# Mutating a nanobody against a DUF177 domain-containing protein

The target was a DUF177 domain-containing protein from a Bacteroidota bacterium.

Target sequence: MDKLSKYSIPFAGLSVGNHHFNFSIEDAFFENFEFSEIQKANIVVNIEFQKQSAMFILLFEISGTVNIVCDRCLDNFDFPIQGNYKLIVKFGDNQFEETDEILIIPEKEHQVNISQYIYEYIHLCLPLQRIHPENEAGESECNPDVLEKLNKHKNLRNPEEPIDERWNALKNIKLN

Starting nanobody, numbered sequentially along the chain: EVQLVESGGGLVQAGGSLRLSCVASGITISDDNLAWYRQPPGNERDWVATIQDERTFYADSVKGRFTVSRDNAKNTLYLQMNSLEPEDTATYYCWDNDDDIWGQGTLVTVSS

Folding the sequences together gives this model.
């Protein structure tokens, strides 16, 4: 299990200006999150930390792979992810000012832990439909046996046959 | 049992130097985020320095005078304090951020 405290940025020791941080995110990171749908990953998170007098701006660049189940062929595969995200950190005591992009921390703090934001941003990198990418020739990388079965069913459909109205009622309950 | 034990404090004249040590037992600190804090008499505990991976970070008040380091073979965190000033008088604590464990502290007194 990866200790989440390692994802702290000690901002009090930084000069005003831009600073860079890099984190490797692998399987052990996700063990800290109950109900994580990701268990295997190889991700790099690059952060540009912009220290200003009244606030900090963190620009996250996330890239790598996550192991997920393909929605089409159901095989596990390494899905490539890439995303850019922004977090604003302000000092204060009013938690009601927090948003998805704004974090409020006490004035006395010398560091900020960003592990929860890394976790959430990785999930935002995933598309709604999670399927194998195509290779350089434009061919699906899905399991060819599954693709053959899908193509066989598609080719056997006859759109010219009328649909029985009784079957239409059943069809509305049973989605293809 | 997990423990952090500081040593190396004492009385020193302004302009002098001291090296503080923090020896860990029951854990390995080689990959941990580690810090030094200090508590001046009658005041709150203040952050001094952090070592995270191979990078070091310093409070403005000690930058250029103090150096934090670790020796993985000895499982020990160090604070080299040079050009000491009376304002550096405090009890110095080491802290393991990963395990949230504090040492007992070592007193540094800087006379004018």
């Amino acid at each position: 299990m990866d200790k989440l405290s390692k994802y702290s940025i000690p901002f009090a020791g930084l000069s005003v200006g831009n600073h860079h941080f890099n984190f490797s995110i692998e399987d052990a990171f996700f063990e800290n999150f109950e109900f994580s749908e990701i268990q295997k990953a190889n991700i790099v998170v690059n952060i540009e930390f912009q220290k200003q007098s009244a606030m900090f701006i963190l620009l996250f660049e996330i890239s790598g792979t996550v192991n997920i189940v393909c929605d089409r062929c159901l095989d596990n595969f390494d899905f490539p992810i890439q995303g850019n995200y922004k977090l604003i950190v302000k000092f204060g005591d009013n938690q009601f000012e927090e948003t998805d992009e704004i974090l409020i921390i006490p004035e006395k703090e010398h560091q900020v832990n960003i592990s929860q934001y890394i976790y959430e941003y990785i999930h935002l990198c995933l598309p709604l439909q999670r399927i194998h990418p195509e290779n350089e020739a434009g061919e699906s990388e899905c399991n060819p046996d599954v693709l053959e079965k899908l193509n066989k069913h598609k080719n056997l459909r006859n759109p010219e046959e009328p649909i029985d109205e009784r079957w239409n009622a059943l069809k509305n309950i049973k989605l293809n | 049992e997990v423990q952090l034990v500081e040593s190396g404090g004492g009385l020193v004249q302004a302009g002098g130097s001291l090296r503080l040590s923090c020896v860990a037992s029951g854990i390995t600190i080689s990959d941990d985020n580690l810090a030094w804090y200090r508590q001046p008499p009658g005041n709150e505990r203040d952050w001094v320095a952090t070592i995270q991976d191979e990078r070091t970070f310093y409070a403005d008040s000690v930058k250029g005078r103090f150096t934090v380091s670790r020796d993985n073979a000895k499982n020990t965190l160090y604070l080299q304090m040079n050009s000491l000033e009376p304002e550096d008088t405090a009890t110095y604590y080491c802290w393991d951020n990963d395990d949230d464990i504090w040492g007992q502290g070592t007193l540094v007194t800087v006379s004018s």

Every structure and binding outcome here was computed rather than measured.

## N33→Q and D98→Q

The starting nanobody served as the working design. Its N33, in CDR1, hydrogen-bonded to the backbone of target S5, while D98, in CDR3, hydrogen-bonded to S5 and lay against target K3. Both became glutamine.

Predicted binding was sharply reduced, and no reliable pose emerged. In this setting, the longer side chains may have been unable to reproduce the bonds around S5.

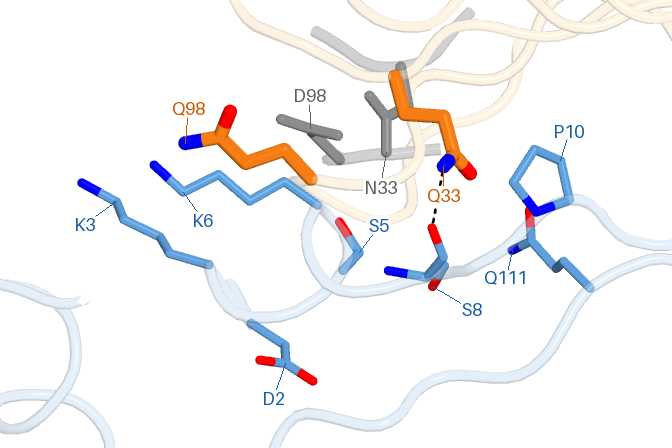
Nanobody mutations N33→Q and D98→Q near target K3, S5 and S8, with old side chains gray, new ones orange and target residues blue. Dashes in these pictures mark polar contacts in a single prediction; the discussion ignores those that don't recur across predictions.

## D32→H and D98→Q

This design paired the same replacement of D98, beside target K3 and S5, with histidine at CDR1 position 32, where aspartate had made no consistent contact.

It ranked far worse, with no trustworthy placement on the target. D98→Q was the shared suspect so far, but it had not been tested alone.

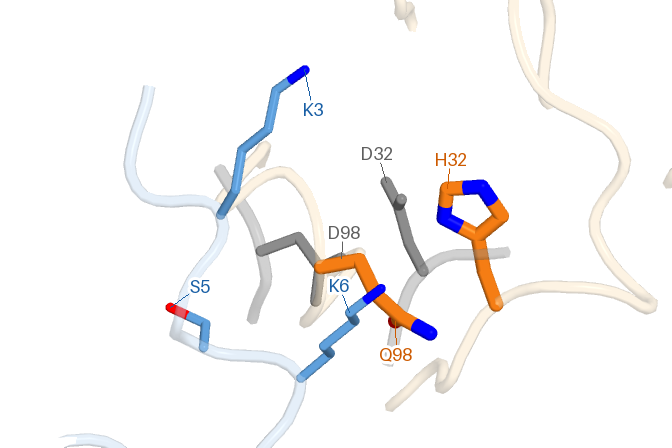
D32→H and D98→Q with target K3, S5 and K6.

## N97→Y and D98→Y

Two CDR3 neighbors became tyrosine: N97, which only grazed target S5, S8 and Q111, and D98, which contacted K3 and S5.

Predicted affinity fell steeply and the pose became uncertain. Two aromatic rings may have been too bulky for this polar patch.

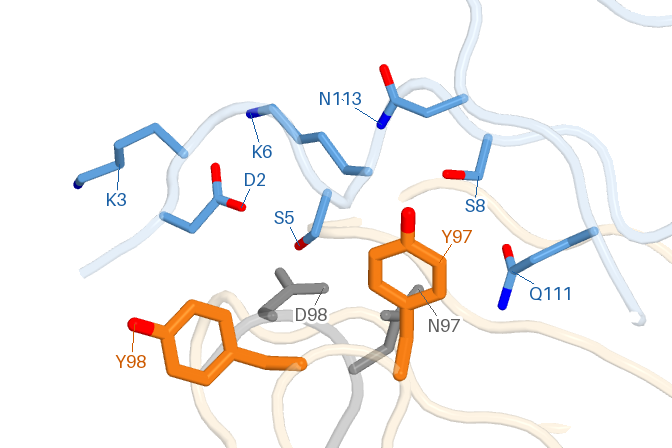
N97→Y and D98→Y among target K3, S5, S8 and Q111.

## R55→L and N97→K

In CDR2, R55 hydrogen-bonded to the backbone of target H20 and rested against F21. It became leucine, and the lightly engaged N97 became lysine.

The pair ranked far below the working design and gave no dependable pose. Leucine's side chain cannot donate arginine's hydrogen bond, which was one plausible cost.

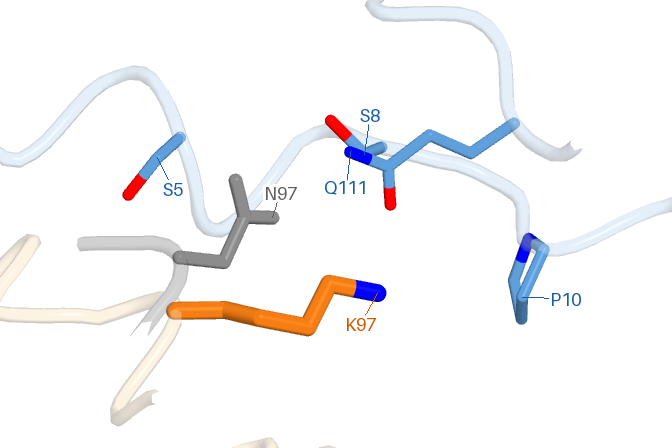
N97→K beside target S5, S8 and Q111.

## Q52→K and W95→A

Q52, in CDR2, hydrogen-bonded to the backbone of target S8, and W95, in CDR3, just brushed target Q111. They became lysine and alanine, respectively.

A large drop in predicted binding followed, leaving the placement unresolved. A positive charge near target K6 may have been unfavorable, though its effect could not be separated from that of the alanine.

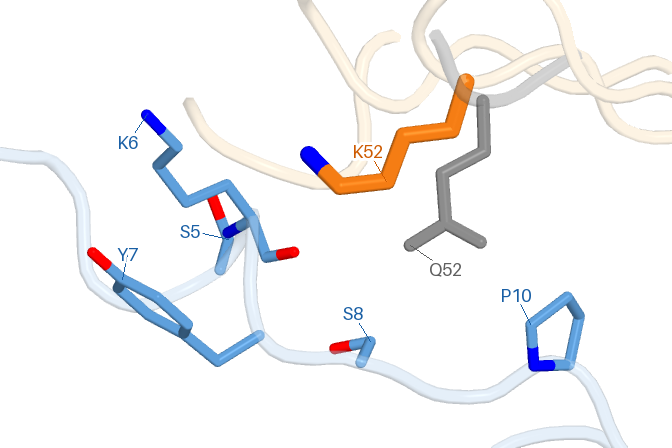
Q52→K, laid onto the earlier design's pose, near target K6, S8 and P10.

## N33→P and R55→L

Proline replaced N33 and leucine replaced R55, the residues that bonded to the target backbone at S5 and H20.

Predicted binding was greatly reduced, with no credible complex. Neither new side chain could form hydrogen bonds, and proline may also have strained CDR1.

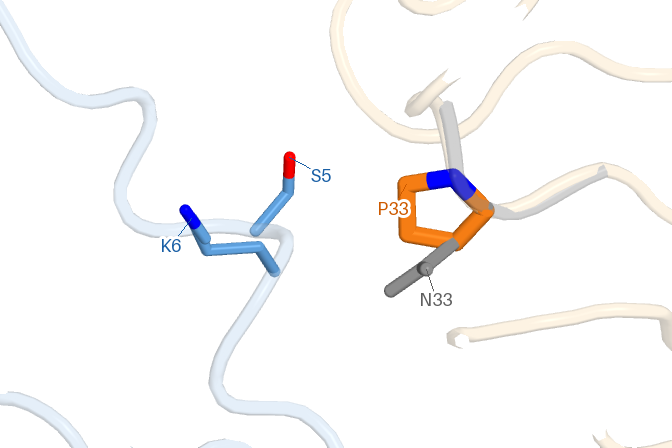
N33→P, overlaid on the earlier design's pose, with target S5 and K6.

## Q52→H and R55→T

Both mutations lay in CDR2. Histidine took over from Q52, the partner of target S8, and threonine from R55, which touched H20 and F21.

The design ranked much worse and had no reliable pose. Threonine, like leucine, probably lacked the reach to stand in for arginine.

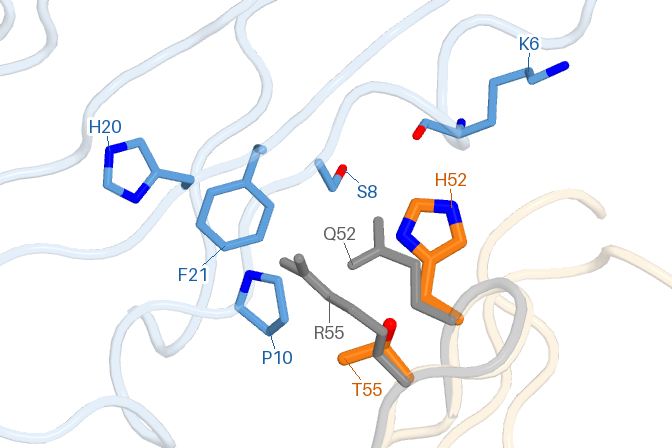
Q52→H and R55→T, placed on the earlier design's pose, near target S8, H20 and F21.

## Q52→M and F57→V

F57, also in CDR2, sat against a hydrophobic patch formed by target P10, L14 and F21. It shrank to valine, while Q52, bonded to the S8 backbone, became methionine.

Predicted affinity dropped a long way, and the complex could not be placed with confidence. Valine likely covered too little of the patch.

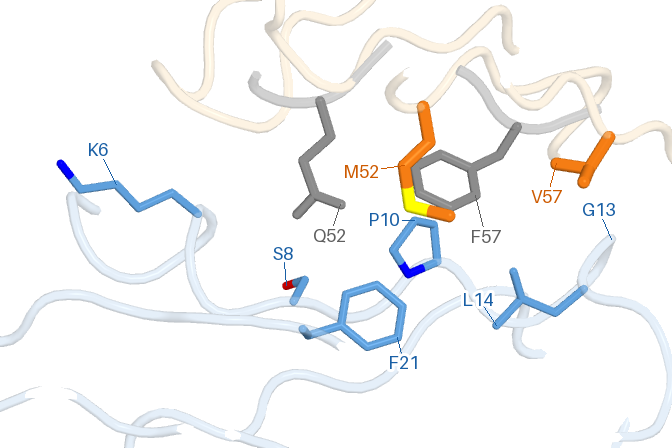
Q52→M and F57→V with target S8, P10, L14 and F21.

## N33→I and T50→S

Isoleucine replaced N33, the partner of the target S5 backbone. Serine replaced T50, a CDR2 residue in faint contact with target H110.

This combination ranked far worse, without a dependable pose. Losing the polar amide at position 33 was a possible cause, although the serine may have contributed.

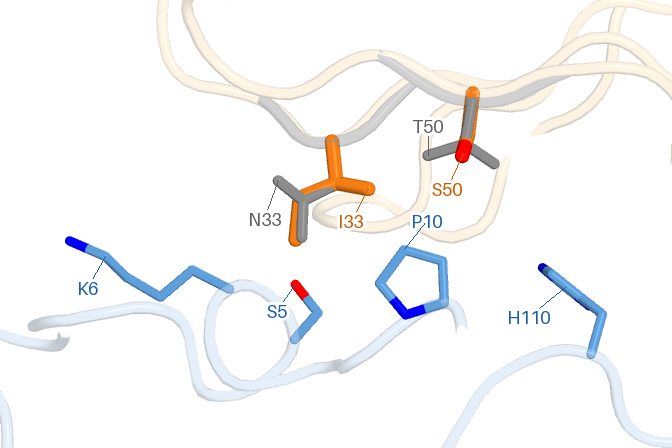
N33→I and T50→S, laid onto the earlier design's pose, near target S5, K6 and H110.

## T50→L and N97→T

T50 became leucine and N97 became threonine. Both had made only glancing contacts, T50 with target H110 and N97 with S5, S8 and Q111.

Predicted binding fell heavily, and no convincing pose remained. Such light contacts did not explain so large a loss.

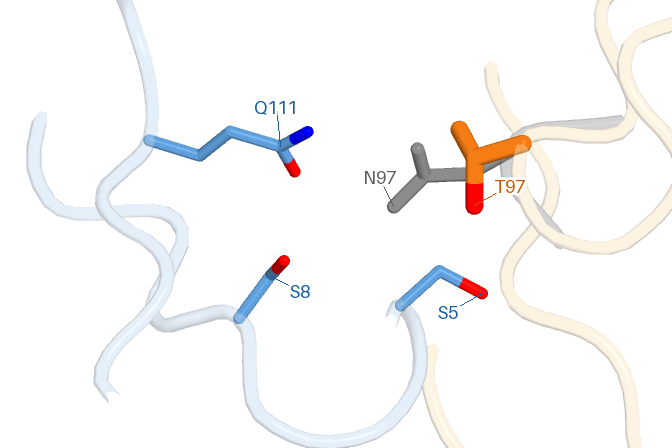
N97→T, overlaid on the earlier design's pose, beside target S5, S8 and Q111.

## N97→M and D98→G

Methionine replaced N97 at the edge of the interface, and glycine removed the D98 side chain that met target K3 and S5.

The result was a far worse ranking and an uncertain placement. Glycine gave up a hydrogen-bonding group and may have loosened CDR3.

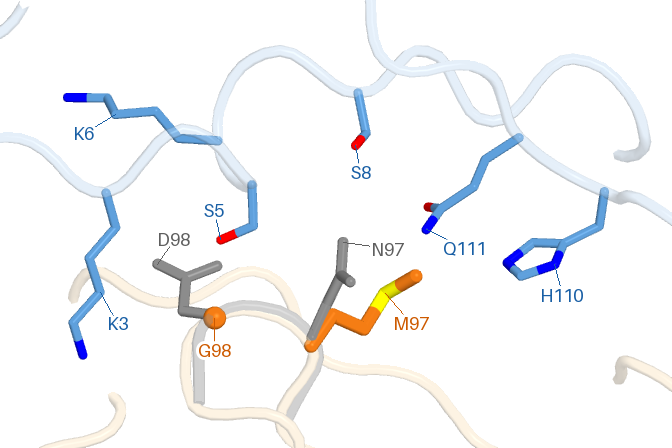
N97→M and D98→G, placed on the earlier design's pose, near target K3, S5 and Q111.

## N33→Q and F57→I

N33, bonded to target S5, became glutamine. F57, lying over target P10, L14 and F21, became isoleucine.

Again predicted binding was sharply reduced, with no reliable pose, so the starting nanobody remained the working design. Valine and isoleucine had now both appeared at position 57 in much weaker predictions, suggesting that the patch preferred a broad ring.

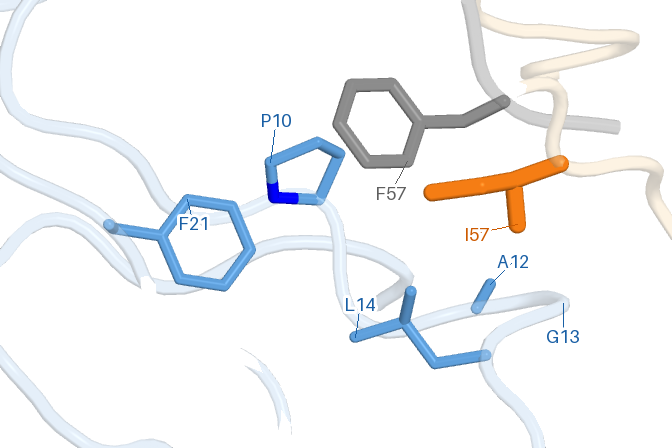
F57→I against target P10, G13, L14 and F21.

## D32→H and W95→G

D32, which had no lasting target contact, became histidine. W95, which skimmed target Q111, became glycine.

Predicted binding improved, and this became the working design. The pose shifted. H32 lay against target M1 and K3, while G95 made no consistent contact. Nanobody N33 now hydrogen-bonded to target S5 through its own backbone and pressed against S5 and K6. Nanobody K63 lost its bond to the target G13 backbone, and D98 left K3 and S5 to bond with S8 and Q111.

Histidine may have offered a useful surface to the target's N-terminus, and removing tryptophan may have let the nanobody settle differently. Since D32→H had ranked far worse alongside D98→Q, its effect evidently depended on its company.

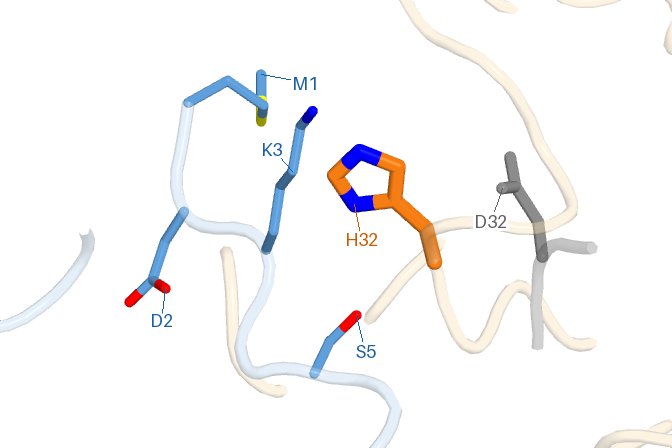
D32→H beside target M1, D2, K3 and S5.

## D96→S and D98→T

In the new working design, CDR3 residue D96 hydrogen-bonded to target S5, and D98 to S8 and Q111. They became serine and threonine, respectively.

Predicted affinity fell, and neither mutation was kept. S96 scarcely reached target S5, while T98 leaned on S5 and kept the Q111 bond but lost the one to S8. Nanobody D99 gained a bond to S5, apparently without making up the difference. The hydroxyl side chains may have been too short to maintain this polar network.

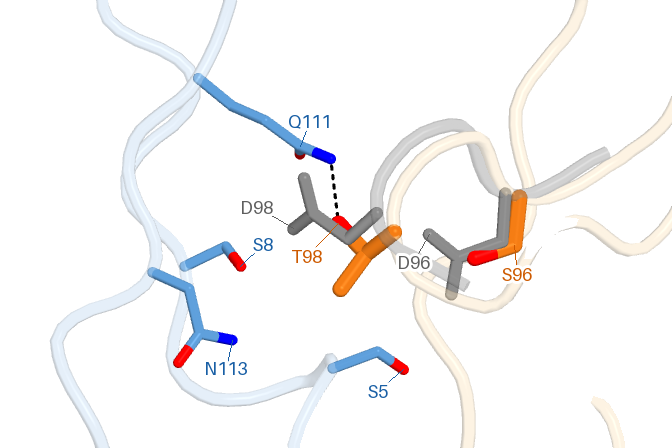
D96→S and D98→T with target S5, S8, Q111 and N113.

## Q52→Y and D100→K

Q52, now bonded to the backbone of target K6 and S8, became tyrosine. D100, a CDR3 residue with no steady contact, became lysine.

The design ranked far worse, lacked a trustworthy pose and was dropped. A rigid ring may have fitted poorly at position 52, or the charge reversal may have disturbed CDR3.

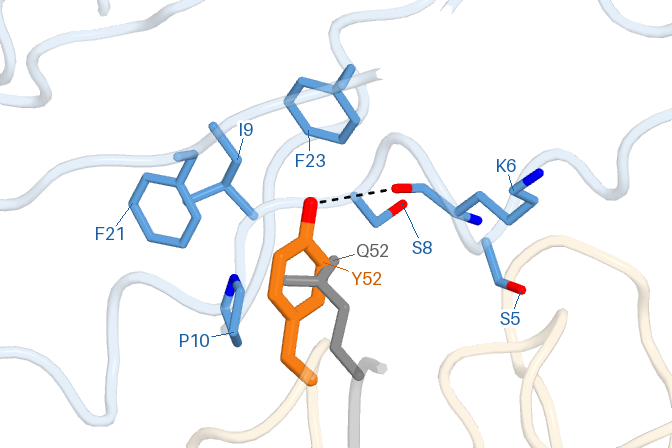
Q52→Y among target K6, S8, P10 and F21.

## N33→Q and D98→Q with H32 and G95 in place

The double glutamine substitution returned on the current working design. Here N33 contacted target S5 and K6, and D98 bonded to S8 and Q111.

This time predicted affinity rose, and both mutations were carried forward. Q33 retained its backbone bond and packing with target S5, gave up K6 and added a hydrogen bond to the S8 backbone. Q98 lay against target S5 and N113 and hydrogen-bonded to N113. Nanobody T50 also came to rest on target P10.

The same pair had ranked far worse on the starting nanobody, so the difference lay in H32 and G95. The shifted pose probably put partners within reach of the longer side chains.

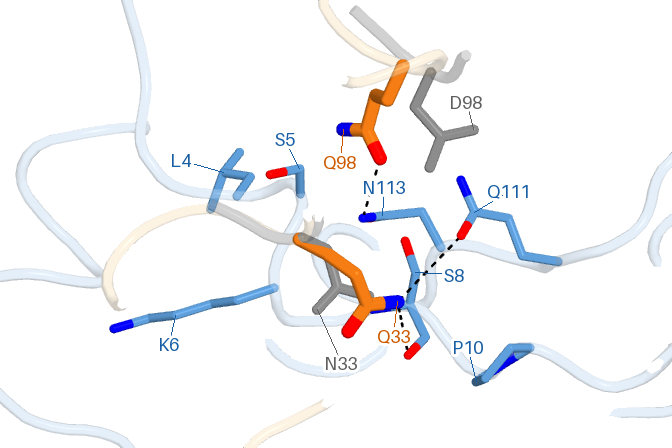
N33→Q and D98→Q near target S5, S8, Q111 and N113.

## L34→F and Q52→M

L34, in CDR1, made no consistent target contact and became phenylalanine. Q52, which at this stage bonded to the backbone of target S8, became methionine.

Predicted binding improved, making this the working design. M52 traded the hydrogen bond for packing against target F21 and F23, whose rings plausibly suited a flexible, nonpolar side chain. F34 stayed out of steady contact, though an indirect contribution could not be excluded. Methionine's earlier poor showing had come on the starting nanobody and together with F57→V, whereas here the F57 ring was intact.

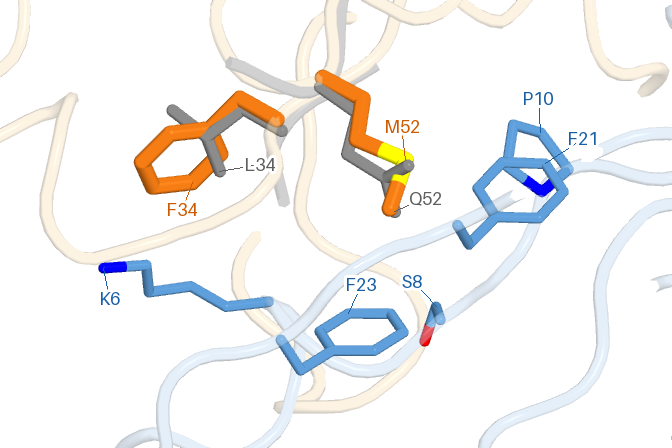
L34→F and Q52→M with target S8, P10, F21 and F23.

## What the predictions favored for this target

The best design overall carried D32→H, N33→Q, L34→F, Q52→M, W95→G and D98→Q. It ranked far better than the start, and its predicted interface was confident.

Final nanobody: EVQLVESGGGLVQAGGSLRLSCVASGITISDHQFAWYRQPPGNERDWVATIMDERTFYADSVKGRFTVSRDNAKNTLYLQMNSLEPEDTATYYCGDNQDDIWGQGTLVTVSS

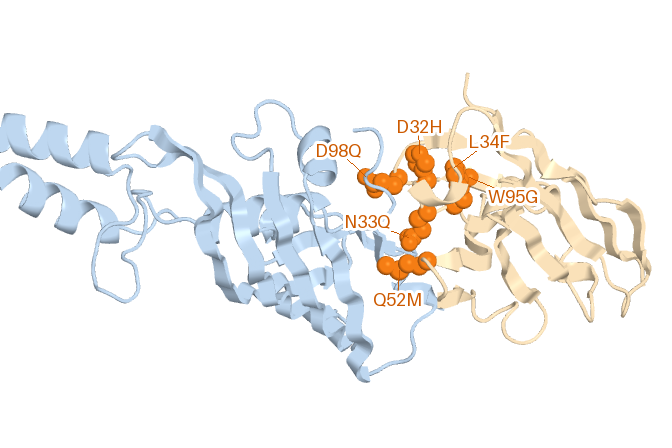
The final complex, with the target pale blue, the nanobody pale orange and side chains that differ from the start as orange spheres.

The predictions favored nonpolar cover for target P10, L14, F21 and F23. The nanobody supplied an aromatic F57, a flexible M52 and a small T50, with the long R55 lying on F21 and bonding to the H20 backbone. Its framework helped too: W47 covered target A12, G13 and H110, and Y37 hydrogen-bonded to H110, though neither was varied.

Near the target's N-terminus, the predictions favored polar side chains with enough reach. Nanobody D31 formed a salt bridge with target K3, and H32 packed against the same lysine. Q33, D96 and D99 all hydrogen-bonded to target S5, with Q33 also reaching the S8 backbone and Q98 resting on S5 and N113. The two glutamines were favored only with H32 and G95 present.

The predictions argued against smaller side chains at nanobody positions 55 and 57, proline or isoleucine at 33, lysine or rings at 52, and shortening D96 and D98 together. Every design that replaced N97 or T50 also ranked far worse. Because all mutations came in pairs, these are cautions about combinations, and a pair disfavored in one pose may be worth retesting once the pose has moved.